Redesigning a nanobody against a bacterial HicB family protein

The target, a bacterial HicB family protein (possibly a single domain of it): MMRYRGYEARVEPDPRAGILHGEVVGIRDVITFQAESADQIEQAFHDSVDYYLGFCRRRGEHPETPGQ

The starting nanobody, numbered sequentially rather than by an antibody scheme: QVQLVETGGGLVQPGGSLRLSCAASGFDISGYAFGWARQVPGKGLEWVSYIRGSSFFLYQDSVKGRFTISRDNAKSTVYLQMNSLKPEDTAVYYCATEELEELGDTSRVSWGQGTQVTVSS

This is the structural model for those sequences.
Amino acid sequence: MMRYRGYEARVEPDPRAGILHGEVVGIRDVITFQAESADQIEQAFHDSVDYYLGFCRRRGEHPETPGQ
Amino acid sequence: QVQLVETGGGLVQPGGSLRLSCAASGFDISGYAFGWARQVPGKGLEWVSYIRGSSFFLYQDSVKGRFTISRDNAKSTVYLQMNSLKPEDTAVYYCATEELEELGDTSRVSWGQGTQVTVSS
């Protein structure tokens, strides 16, 4: 499991699409991300969490946090 | 001038499917986040799904497993595939784009005119 800024994600390969698929765990909404390699998937995870937190802030909404 | 035009709404039975399209013009969409929000009758506006680039996807809990957002940059179009539709999905659906300001964490949001989706038996 990857961890970043209090979020965790699991990654699964998708051999048919030739990509890695990631999903943030422990929240009700769905945040997924994808990339073509192991190096890229970690950066995609970090970028996705950063975007989600900014998205919530810009809307005046509290982001979900795992276990809260 | 940024312009967003939604199409694909209509009347559908519960359990049915619709595909919404959002045609964008006036800019290169490749660097933008796009999303869908909806206004349910008698309620406020709520976000539904967002896509950023080709690698980030966000769905509200209420639509997970049923809705899929996608984009085709060559056609300057964003799609929302809506499956297993429920009467609760009845709303005006708006396409939106979000551009983050270069020197801050603020954004510019542009909206389309909306397309009606009605799910009724």
């Amino acid at each position: 499991m990857m961890r970043y800024r209090g979020y965790e994600a699991r990654v699964e390969p998708d051999p048919r699409a030739g990509i890695l698929h990631g999903e943030v765990v422990g929240i009700r909404d769905v945040i997924t991300f994808q990339a073509e390699s192991a190096d890229q998937i970690e950066q995609a995870f970090h970028d996705s969490v950063d975007y989600y937190l900014g998205f919530c802030r810009r809307r005046g909404e509290h982001p979900e946090t795992p276990g809260q | 001038q940024v312009q967003l035009v939604e199409t694909g709404g209509g009347l559908v039975q519960p359990g049915g499917s619709l595909r919404l399209s959002c045609a964008a013009s006036g800019f290169d969409i490749s660097g933008y986040a796009f999303g869908w929000a909806r206004q349910v009758p008698g309620k406020g506006l709520e976000w539904v799904s967002y896509i950023r680039g080709s690698s980030f996807f966000l769905y509200q809990d209420s639509v997970k497993g049923r809705f899929t957002i996608s984009r085709d940059n060559a056609k300057s179009t964003v799609y929302l595939q809506m499956n297993s539709l429920k009467p609760e999905d009845t709303a005006v659906y708006y396409c939106a784009t979000e551009e983050l300001e270069e020197l801050g964490d603020t954004s510019r949001v542009s909206w389309g005119q909306g397309t009606q989706v009605t799910v009724s038996s």

All structures and binding effects described here, however plausible, are computed rather than measured.

The first round makes two swaps in the binder's CDR2 loop, Tyr50Gln and Ser54Asp. Tyr50 rests against target Phe55, and Ser54 forms a backbone hydrogen bond to target Gln34. Predicted affinity following the pair turns out higher. Gln50 keeps the Phe55 contact and also packs against and hydrogen-bonds to target Tyr51, while Asp54 preserves the backbone bond. The new polar link may help, though neither swap is tested alone. This design becomes the reference, the best so far and the base for further swaps.

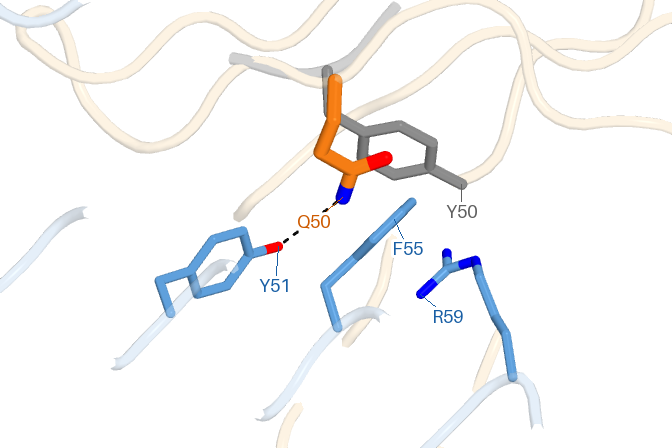
Tyr50Gln beside target Tyr51, Phe55 and Arg59, with the old side chain in gray, the new one in orange and the target's residues in blue. Throughout, dashed lines are the polar contacts of just the one model drawn; the discussion ignores those that don't recur across predictions.

Round 2 tries Gln50Tyr, Ser55Thr and, in CDR3, Thr106Tyr. Gln50 touches target Tyr51 and Phe55, Ser55 lies against target Gln34 and bonds to it backbone to backbone, and Thr106 only grazes target Arg58. With these swaps, modelled binding holds steady, and the reference stays. Tyr106 gains contacts with target Tyr51 and Arg58, and Thr55 keeps the backbone bond. However, position 50 lets go of Tyr51 and binder Leu100 leaves Arg58, so gains and losses may cancel.

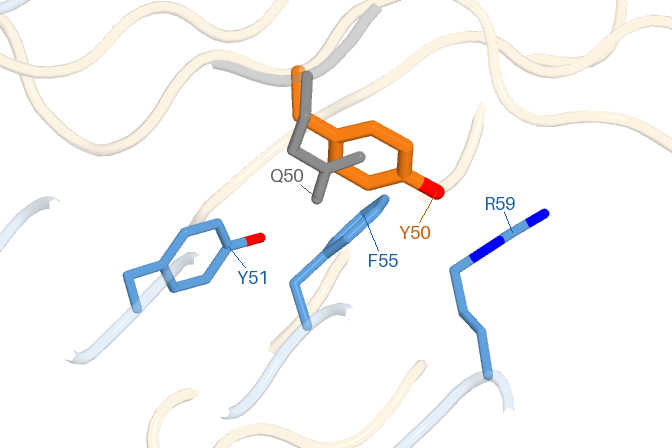
Gln50Tyr with target Tyr51, Phe55 and Arg59.

Round 3 brings Ser55Ala, Phe56Trp and Leu100Phe. Ser55 pairs with target Gln34, Phe56 sits against target Ile31, Ser48 and Tyr51, and Leu100 leans on target Arg58. In binding the target, the variant is predicted to be far inferior to the reference. Trp56 actually adds contacts, reaching target Tyr52 and hydrogen-bonding to Ser48, while Ala55 and Phe100 keep their partners. But binder Gln50 loses Tyr51, and binder Arg52 comes close to the like-charged Arg58. The bulkier rings may be pushing their neighbors out of place.

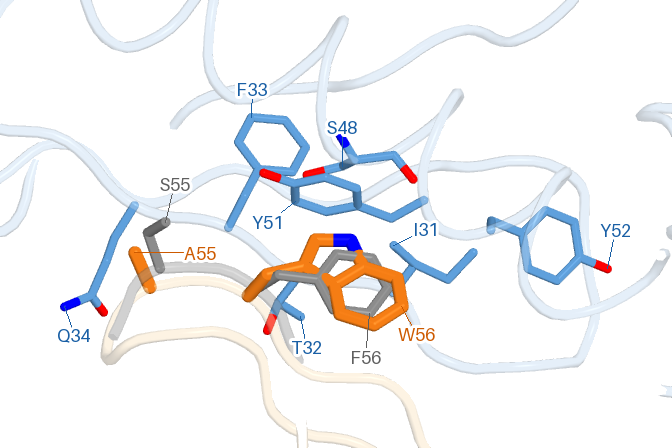
Phe56Trp and Ser55Ala with target Ile31, Gln34, Ser48, Tyr51 and nearby residues.

Round 4 combines Arg52Asn, Ser55Gly and Tyr59Arg. Binder Arg52 lies on target Tyr51 and Ser55 pairs with target Gln34, while Tyr59 both covers target Val30 and bonds to its backbone. Expected affinity turns out much lower, and no reliable bound arrangement emerges. Binder residues 55, 57 and 59 normally pair with a target strand, as in a β-sheet. A flexible glycine and the loss of the ring over Val30 could both unsettle that pairing.

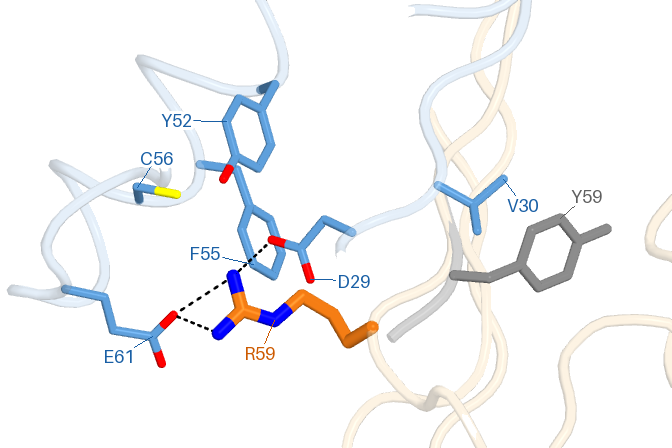
Tyr59Arg with target Asp29, Val30, Tyr52, Phe55 and nearby residues.

Next come Phe56Tyr, Tyr59Asn and Leu100Ile. The outgoing Phe56 touches target Ile31, Ser48 and Tyr51, Tyr59 covers target Val30, and Leu100 meets target Arg58. With this trio, computed binding weakens sharply. Again the binder cannot be placed with confidence, so any explanation is tentative. This is the second setback in which position 59 loses its ring, suggesting that Val30 prefers a broad nonpolar partner.

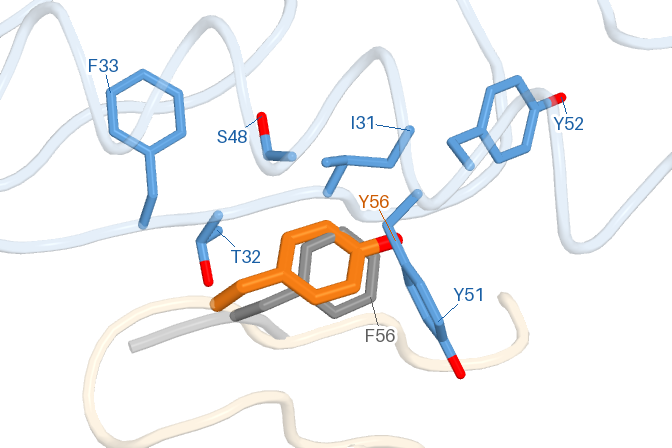
Phe56Tyr with target Ile31, Ser48, Tyr51, Tyr52 and nearby residues.

Round 6 repeats Gln50Tyr and Thr106Tyr without the swap at 55. As before, Gln50 contacts target Tyr51 and Phe55, and Thr106 brushes target Arg58. The pair leaves the binder predicted to be on par with the reference, which is retained. Tyr50 packs on Phe55 and hydrogen-bonds to Arg58, but Tyr106 hardly engages, and binder Glu98 loses a hydrogen bond to Tyr51. Comparison with round 2 suggests that serine and threonine serve about equally at 55.

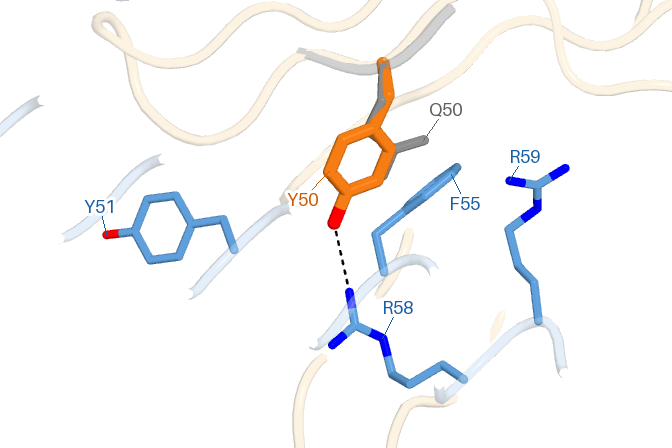
Gln50Tyr with target Tyr51, Phe55, Arg58 and Arg59.

Round 7 introduces Ser55Asp and Leu58Gly. Ser55 pairs with target Gln34, and Leu58 nestles against the target's helical residues Tyr52 and Phe55. Predicted affinity following these swaps is far lower, with no dependable model of the complex. Glycine leaves no side chain to meet those two rings and loosens the backbone, which makes it the likelier cause.

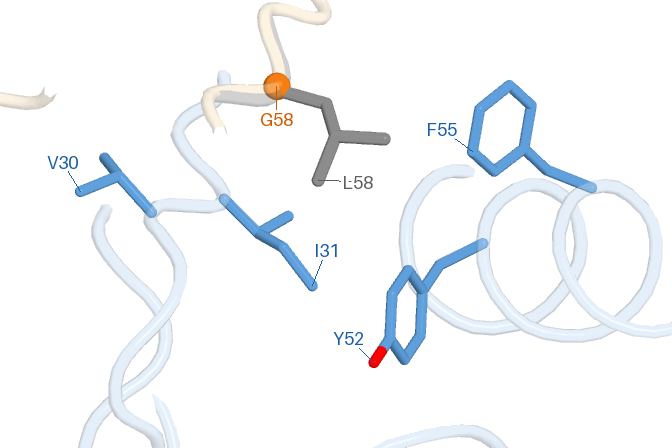
Leu58Gly, laid onto the reference's pose, with target Val30, Ile31, Tyr52 and Phe55.

In round 8 the swaps are Arg52Tyr and Leu58Asp. Binder Arg52 rests on target Tyr51, and Leu58 on target Tyr52 and Phe55. With both changed, binding is expected to weaken greatly, and the pose is again uncertain. Aspartate would put a charge against a nonpolar patch, where shedding water is costly. A rigid ring at 52 may also fit poorly.

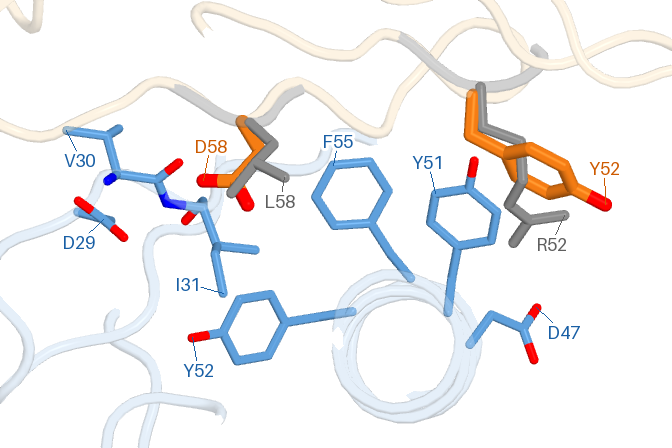
Leu58Asp and Arg52Tyr, laid onto the reference's pose, with target Ile31, Tyr51, Tyr52, Phe55 and nearby residues.

Round 9 makes Gln50Tyr, Arg52Val and Phe56Ile. All three outgoing residues touch target Tyr51, with Gln50 also on target Phe55 and Phe56 on target Ile31 and Ser48. The resulting binder is predicted to be superior to the reference. Tyr50 packs on Phe55 and hydrogen-bonds to target Arg59, Val52 keeps the Tyr51 contact, and Ile56 settles against target Asp47 and Ser48. Binder Leu58 shifts from target Tyr52 to Tyr51. Compact, β-branched side chains favor strand geometry and may seat better against the helix, and removing Arg52 takes a positive charge away from an arginine-rich surface. All three swaps enter the new reference.

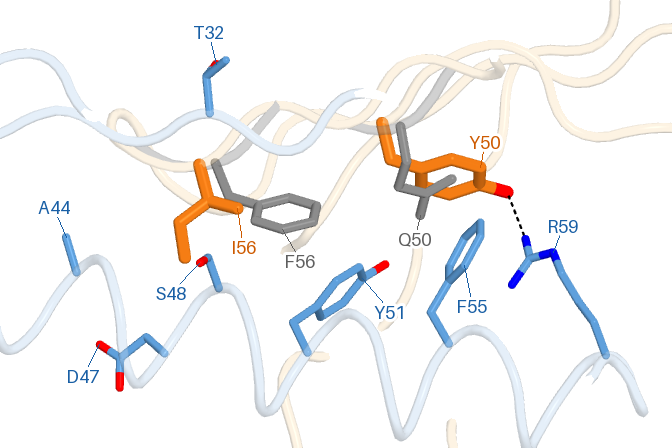
Phe56Ile and Gln50Tyr with target Asp47, Ser48, Tyr51, Phe55, Arg59 and nearby residues.

Round 10 tests Tyr50Leu, Ile56Tyr and Glu98Gly. Tyr50 contacts target Phe55 and Arg59, and Ile56 target Asp47 and Ser48. Glu98 hydrogen-bonds to target Tyr51 and forms a salt bridge with target Arg58. Modelled affinity turns out much lower. Leu50 retains Phe55 but cannot make the hydrogen bond, Gly98 has no lasting contact, and Tyr56 takes the old ring site at target Ile31, Ser48 and Tyr51. Binder Ala33 also loses Tyr51. The lost polar links and the returning ring are both plausible causes.

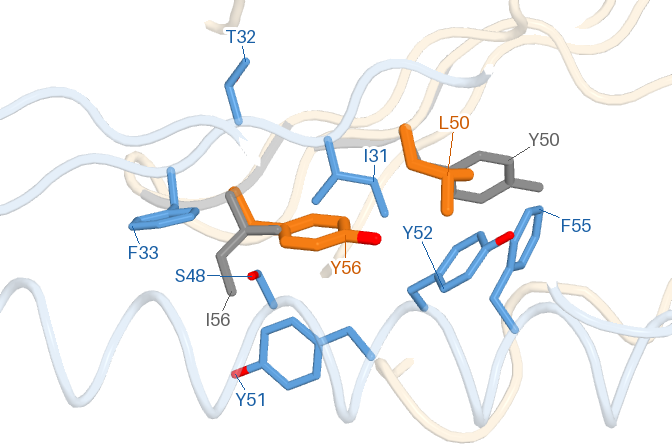
Ile56Tyr and Tyr50Leu with target Ile31, Ser48, Tyr51, Phe55 and nearby residues.

Round 11 applies Ile56Phe, Glu102Tyr and Val109Ile. Ile56 sits on target Asp47 and Ser48, whereas the two CDR3 residues have no steady partner. With these swaps, predicted binding weakens markedly. Tyr102 stays clear of the target and Ile109 only skims target Arg58. Phe56 returns to the ring site, while binder Ala33 loses target Tyr51, binder Trp47 loses target Asp29, and Tyr50 loses its hydrogen bond. Suspicion falls on position 56, the only one of the three really in the interface.

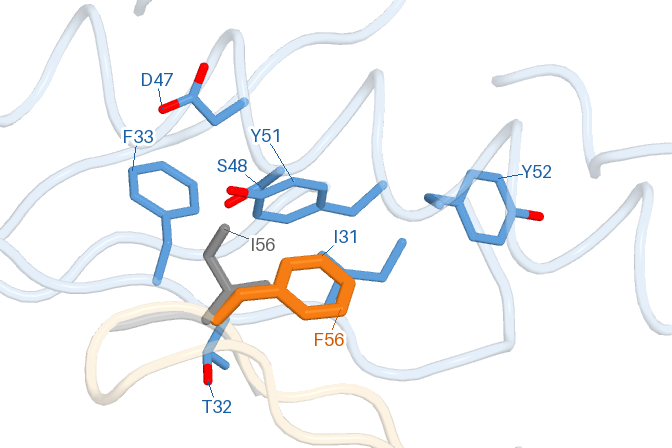
Ile56Phe with target Ile31, Asp47, Ser48, Tyr51 and nearby residues.

Round 12 makes Tyr50Ser, Ile56Trp and Leu103Gln. Tyr50 contacts target Phe55 and Arg59, Ile56 contacts target Asp47 and Ser48, and Leu103 touches nothing consistently. The variant is expected to bind far less well than the reference, and it has no trustworthy pose. Serine is probably too short to cover Phe55, and tryptophan may crowd the helix.

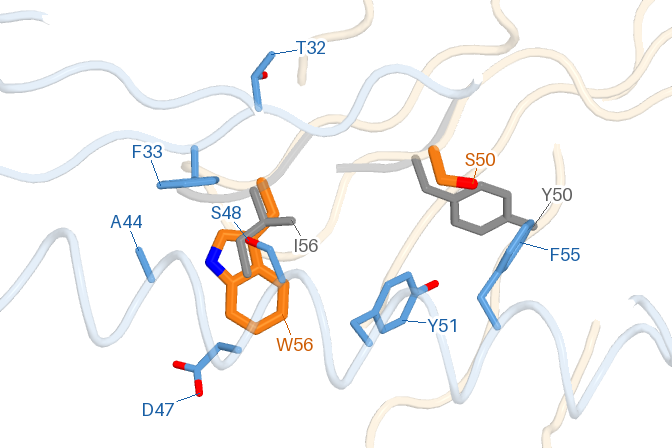
Ile56Trp and Tyr50Ser with target Asp47, Ser48, Tyr51, Phe55 and nearby residues.

Round 13 pairs Tyr50Gly with Val52Glu, replacing the binder residues that lie on target Phe55 and Tyr51, respectively. Computed affinity following the pair is much lower. No convincing complex is found, but the chemistry suggests two problems: glycine leaves Phe55 uncovered, and glutamate brings a negative charge to Tyr51, not far from target Asp47.

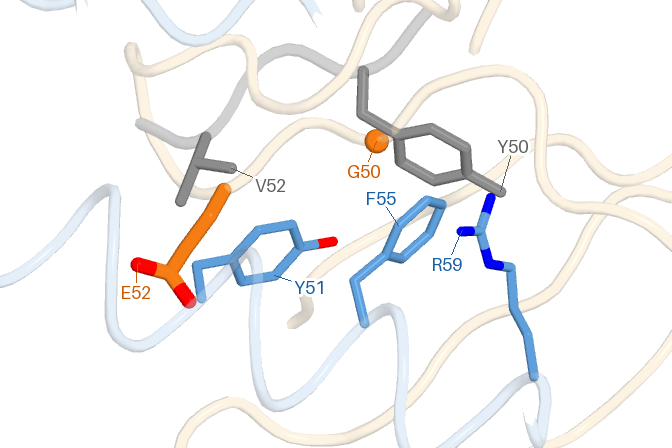
Tyr50Gly and Val52Glu with target Tyr51, Phe55 and Arg59.

Round 14 tries Val52Tyr, Ser55Thr and Ile56Phe. Val52 touches target Tyr51, Ser55 pairs with target Gln34, and Ile56 meets target Asp47 and Ser48. With this set, modelled binding falls steeply. Thr55 keeps the backbone bond, but binder Tyr52 finds no stable contact, and Phe56 moves back to target Ile31, Ser48 and Tyr51. Since threonine appeared harmless earlier, the two rings are the more probable cause.

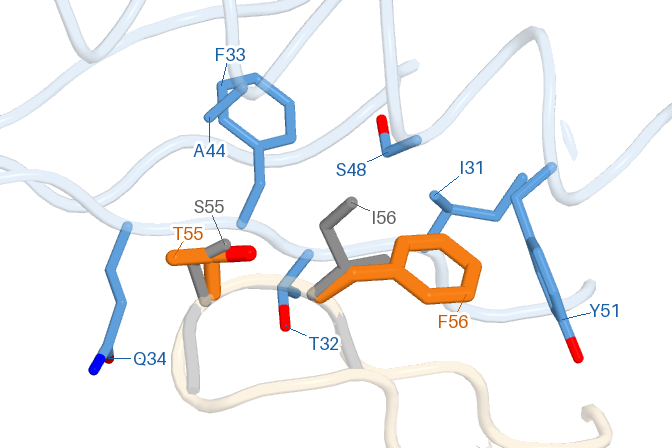
Ile56Phe and Ser55Thr with target Ile31, Gln34, Ser48, Tyr51 and nearby residues.

Round 15 brings Phe57Asn, Leu58Tyr and Glu98Asn. Phe57 bonds to the backbone of target Thr32 and lies on target Gln34. Leu58 touches target Ile31, Tyr51 and Phe55, and Glu98 holds target Tyr51 and Arg58. The binder is predicted to be on par with the reference, so none of these is kept. Asn57 preserves the backbone bond, and Tyr58 packs on target Asp29, Tyr52 and Phe55, adding a hydrogen bond to Asp29. Asn98 disengages, and binder Asp105 loses its salt bridge to target Arg57. The tyrosine's contacts may offset those losses.

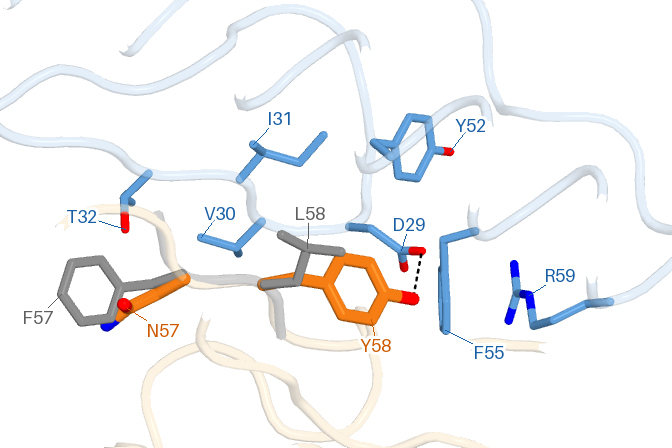
Leu58Tyr and Phe57Asn with target Asp29, Thr32, Tyr52, Phe55 and nearby residues.

Round 16 combines Val52Pro, Ser55Asp and Tyr59Phe, at binder positions touching target Tyr51, Gln34 and Val30, respectively. Expected affinity turns out essentially unchanged, and the reference stands. Pro52 still meets Tyr51, and Phe59 keeps both contacts with Val30, so the hydroxyl seems dispensable. Asp55 adds a hydrogen bond to Gln34, although binder Asp54 loses its own. That aspartate is tolerated here points further toward Leu58Gly as the trouble in round 7.

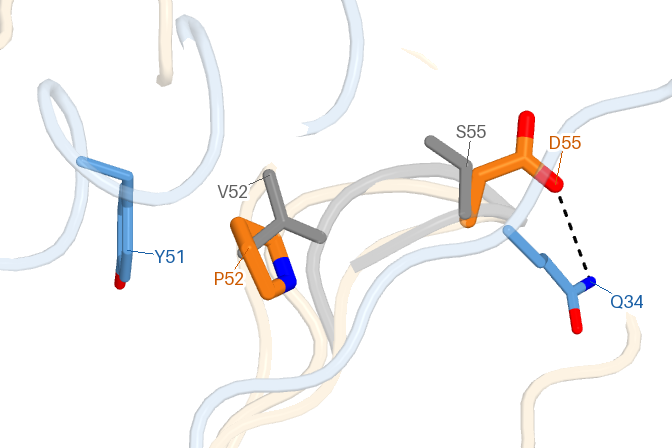
Ser55Asp and Val52Pro with target Gln34 and Tyr51.

Round 17 makes Ser55Thr, Thr106Tyr and Arg108Ile. Ser55 pairs with target Gln34, while Thr106 and Arg108 have no regular contact. With these swaps, predicted binding improves. Thr55 keeps the pairing, Tyr106 packs on target Tyr51 and makes a backbone hydrogen bond to target Arg58, and binder Asp105 gains a salt bridge to Arg58. Ile108 stays off the target, but losing a positive charge may ease the approach to its arginines. Tyr106 brought no net gain in rounds 2 and 6, so any benefit probably depends on its surroundings. This variant becomes the reference.

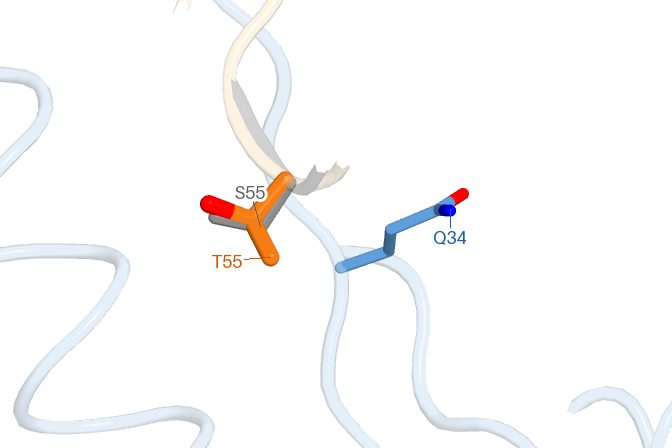
Ser55Thr with target Gln34.

Round 18 tests Ile56Phe and Tyr106Ser. Ile56 rests on target Asp47 and Ser48, and Tyr106 engages target Tyr51 and Arg58. The pair is predicted to make the binder far inferior to the reference. Ser106 hydrogen-bonds to Arg58 but gives up Tyr51, and Phe56 reoccupies the ring site. Binder Ala33 loses Tyr51, and binder Trp47 loses target Asp29 and Glu61. The echo of round 11 suggests that a ring at 56 shifts the wider interface, though the missing tyrosine may also matter.

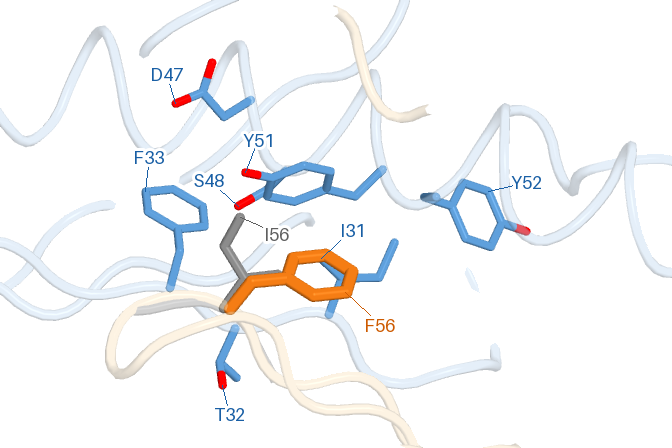
Ile56Phe with target Ile31, Asp47, Ser48, Tyr51 and nearby residues.

The best design overall is that of round 17, which has a confidently modelled interface and is predicted to bind far better than the starting nanobody. It carries Arg52Val, Ser54Asp, Ser55Thr, Phe56Ile, Thr106Tyr and Arg108Ile, with position 50 back at tyrosine.

Its sequence: QVQLVETGGGLVQPGGSLRLSCAASGFDISGYAFGWARQVPGKGLEWVSYIVGDTIFLYQDSVKGRFTISRDNAKSTVYLQMNSLKPEDTAVYYCATEELEELGDYSIVSWGQGTQVTVSS

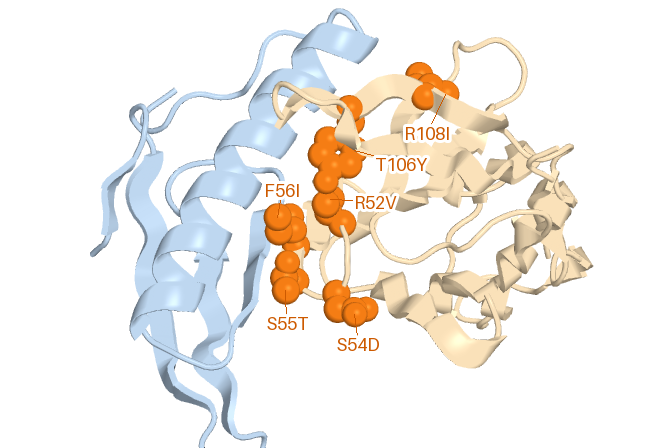
The whole final complex, with the target in pale blue, the binder in pale orange and side chains that differ from the start as orange spheres.

For this target, the predictions favor a CDR2 strand whose residues 55, 57 and 59 pair with the backbone of target Gln34, Thr32 and Val30. Serine, threonine or aspartate is tolerated at 55, and phenylalanine or asparagine at 57, while 59 does best with an aromatic ring. Against the target helix bearing Tyr51 and Phe55, they favor tyrosine or glutamine at binder position 50, a compact nonpolar residue such as valine or proline at 52, isoleucine at 56, and leucine or tyrosine at 58. Around this core, binder Trp47, Asp61 and Lys64 hold the target near Arg28 through Val30. In CDR3, Glu98 and Asp105 complement target Arg57 and Arg58, although Glu98 can be traded away, and Tyr106 adds cover for Tyr51.

The predictions disfavor returning an aromatic ring to 56, very small side chains at 50, tyrosine or glutamate at 52, glycine or aspartate at 58, and loss of the ring at 59. Because every round changes several residues at once, these preferences are inferences from recurring patterns, and the one at position 56 has the most support.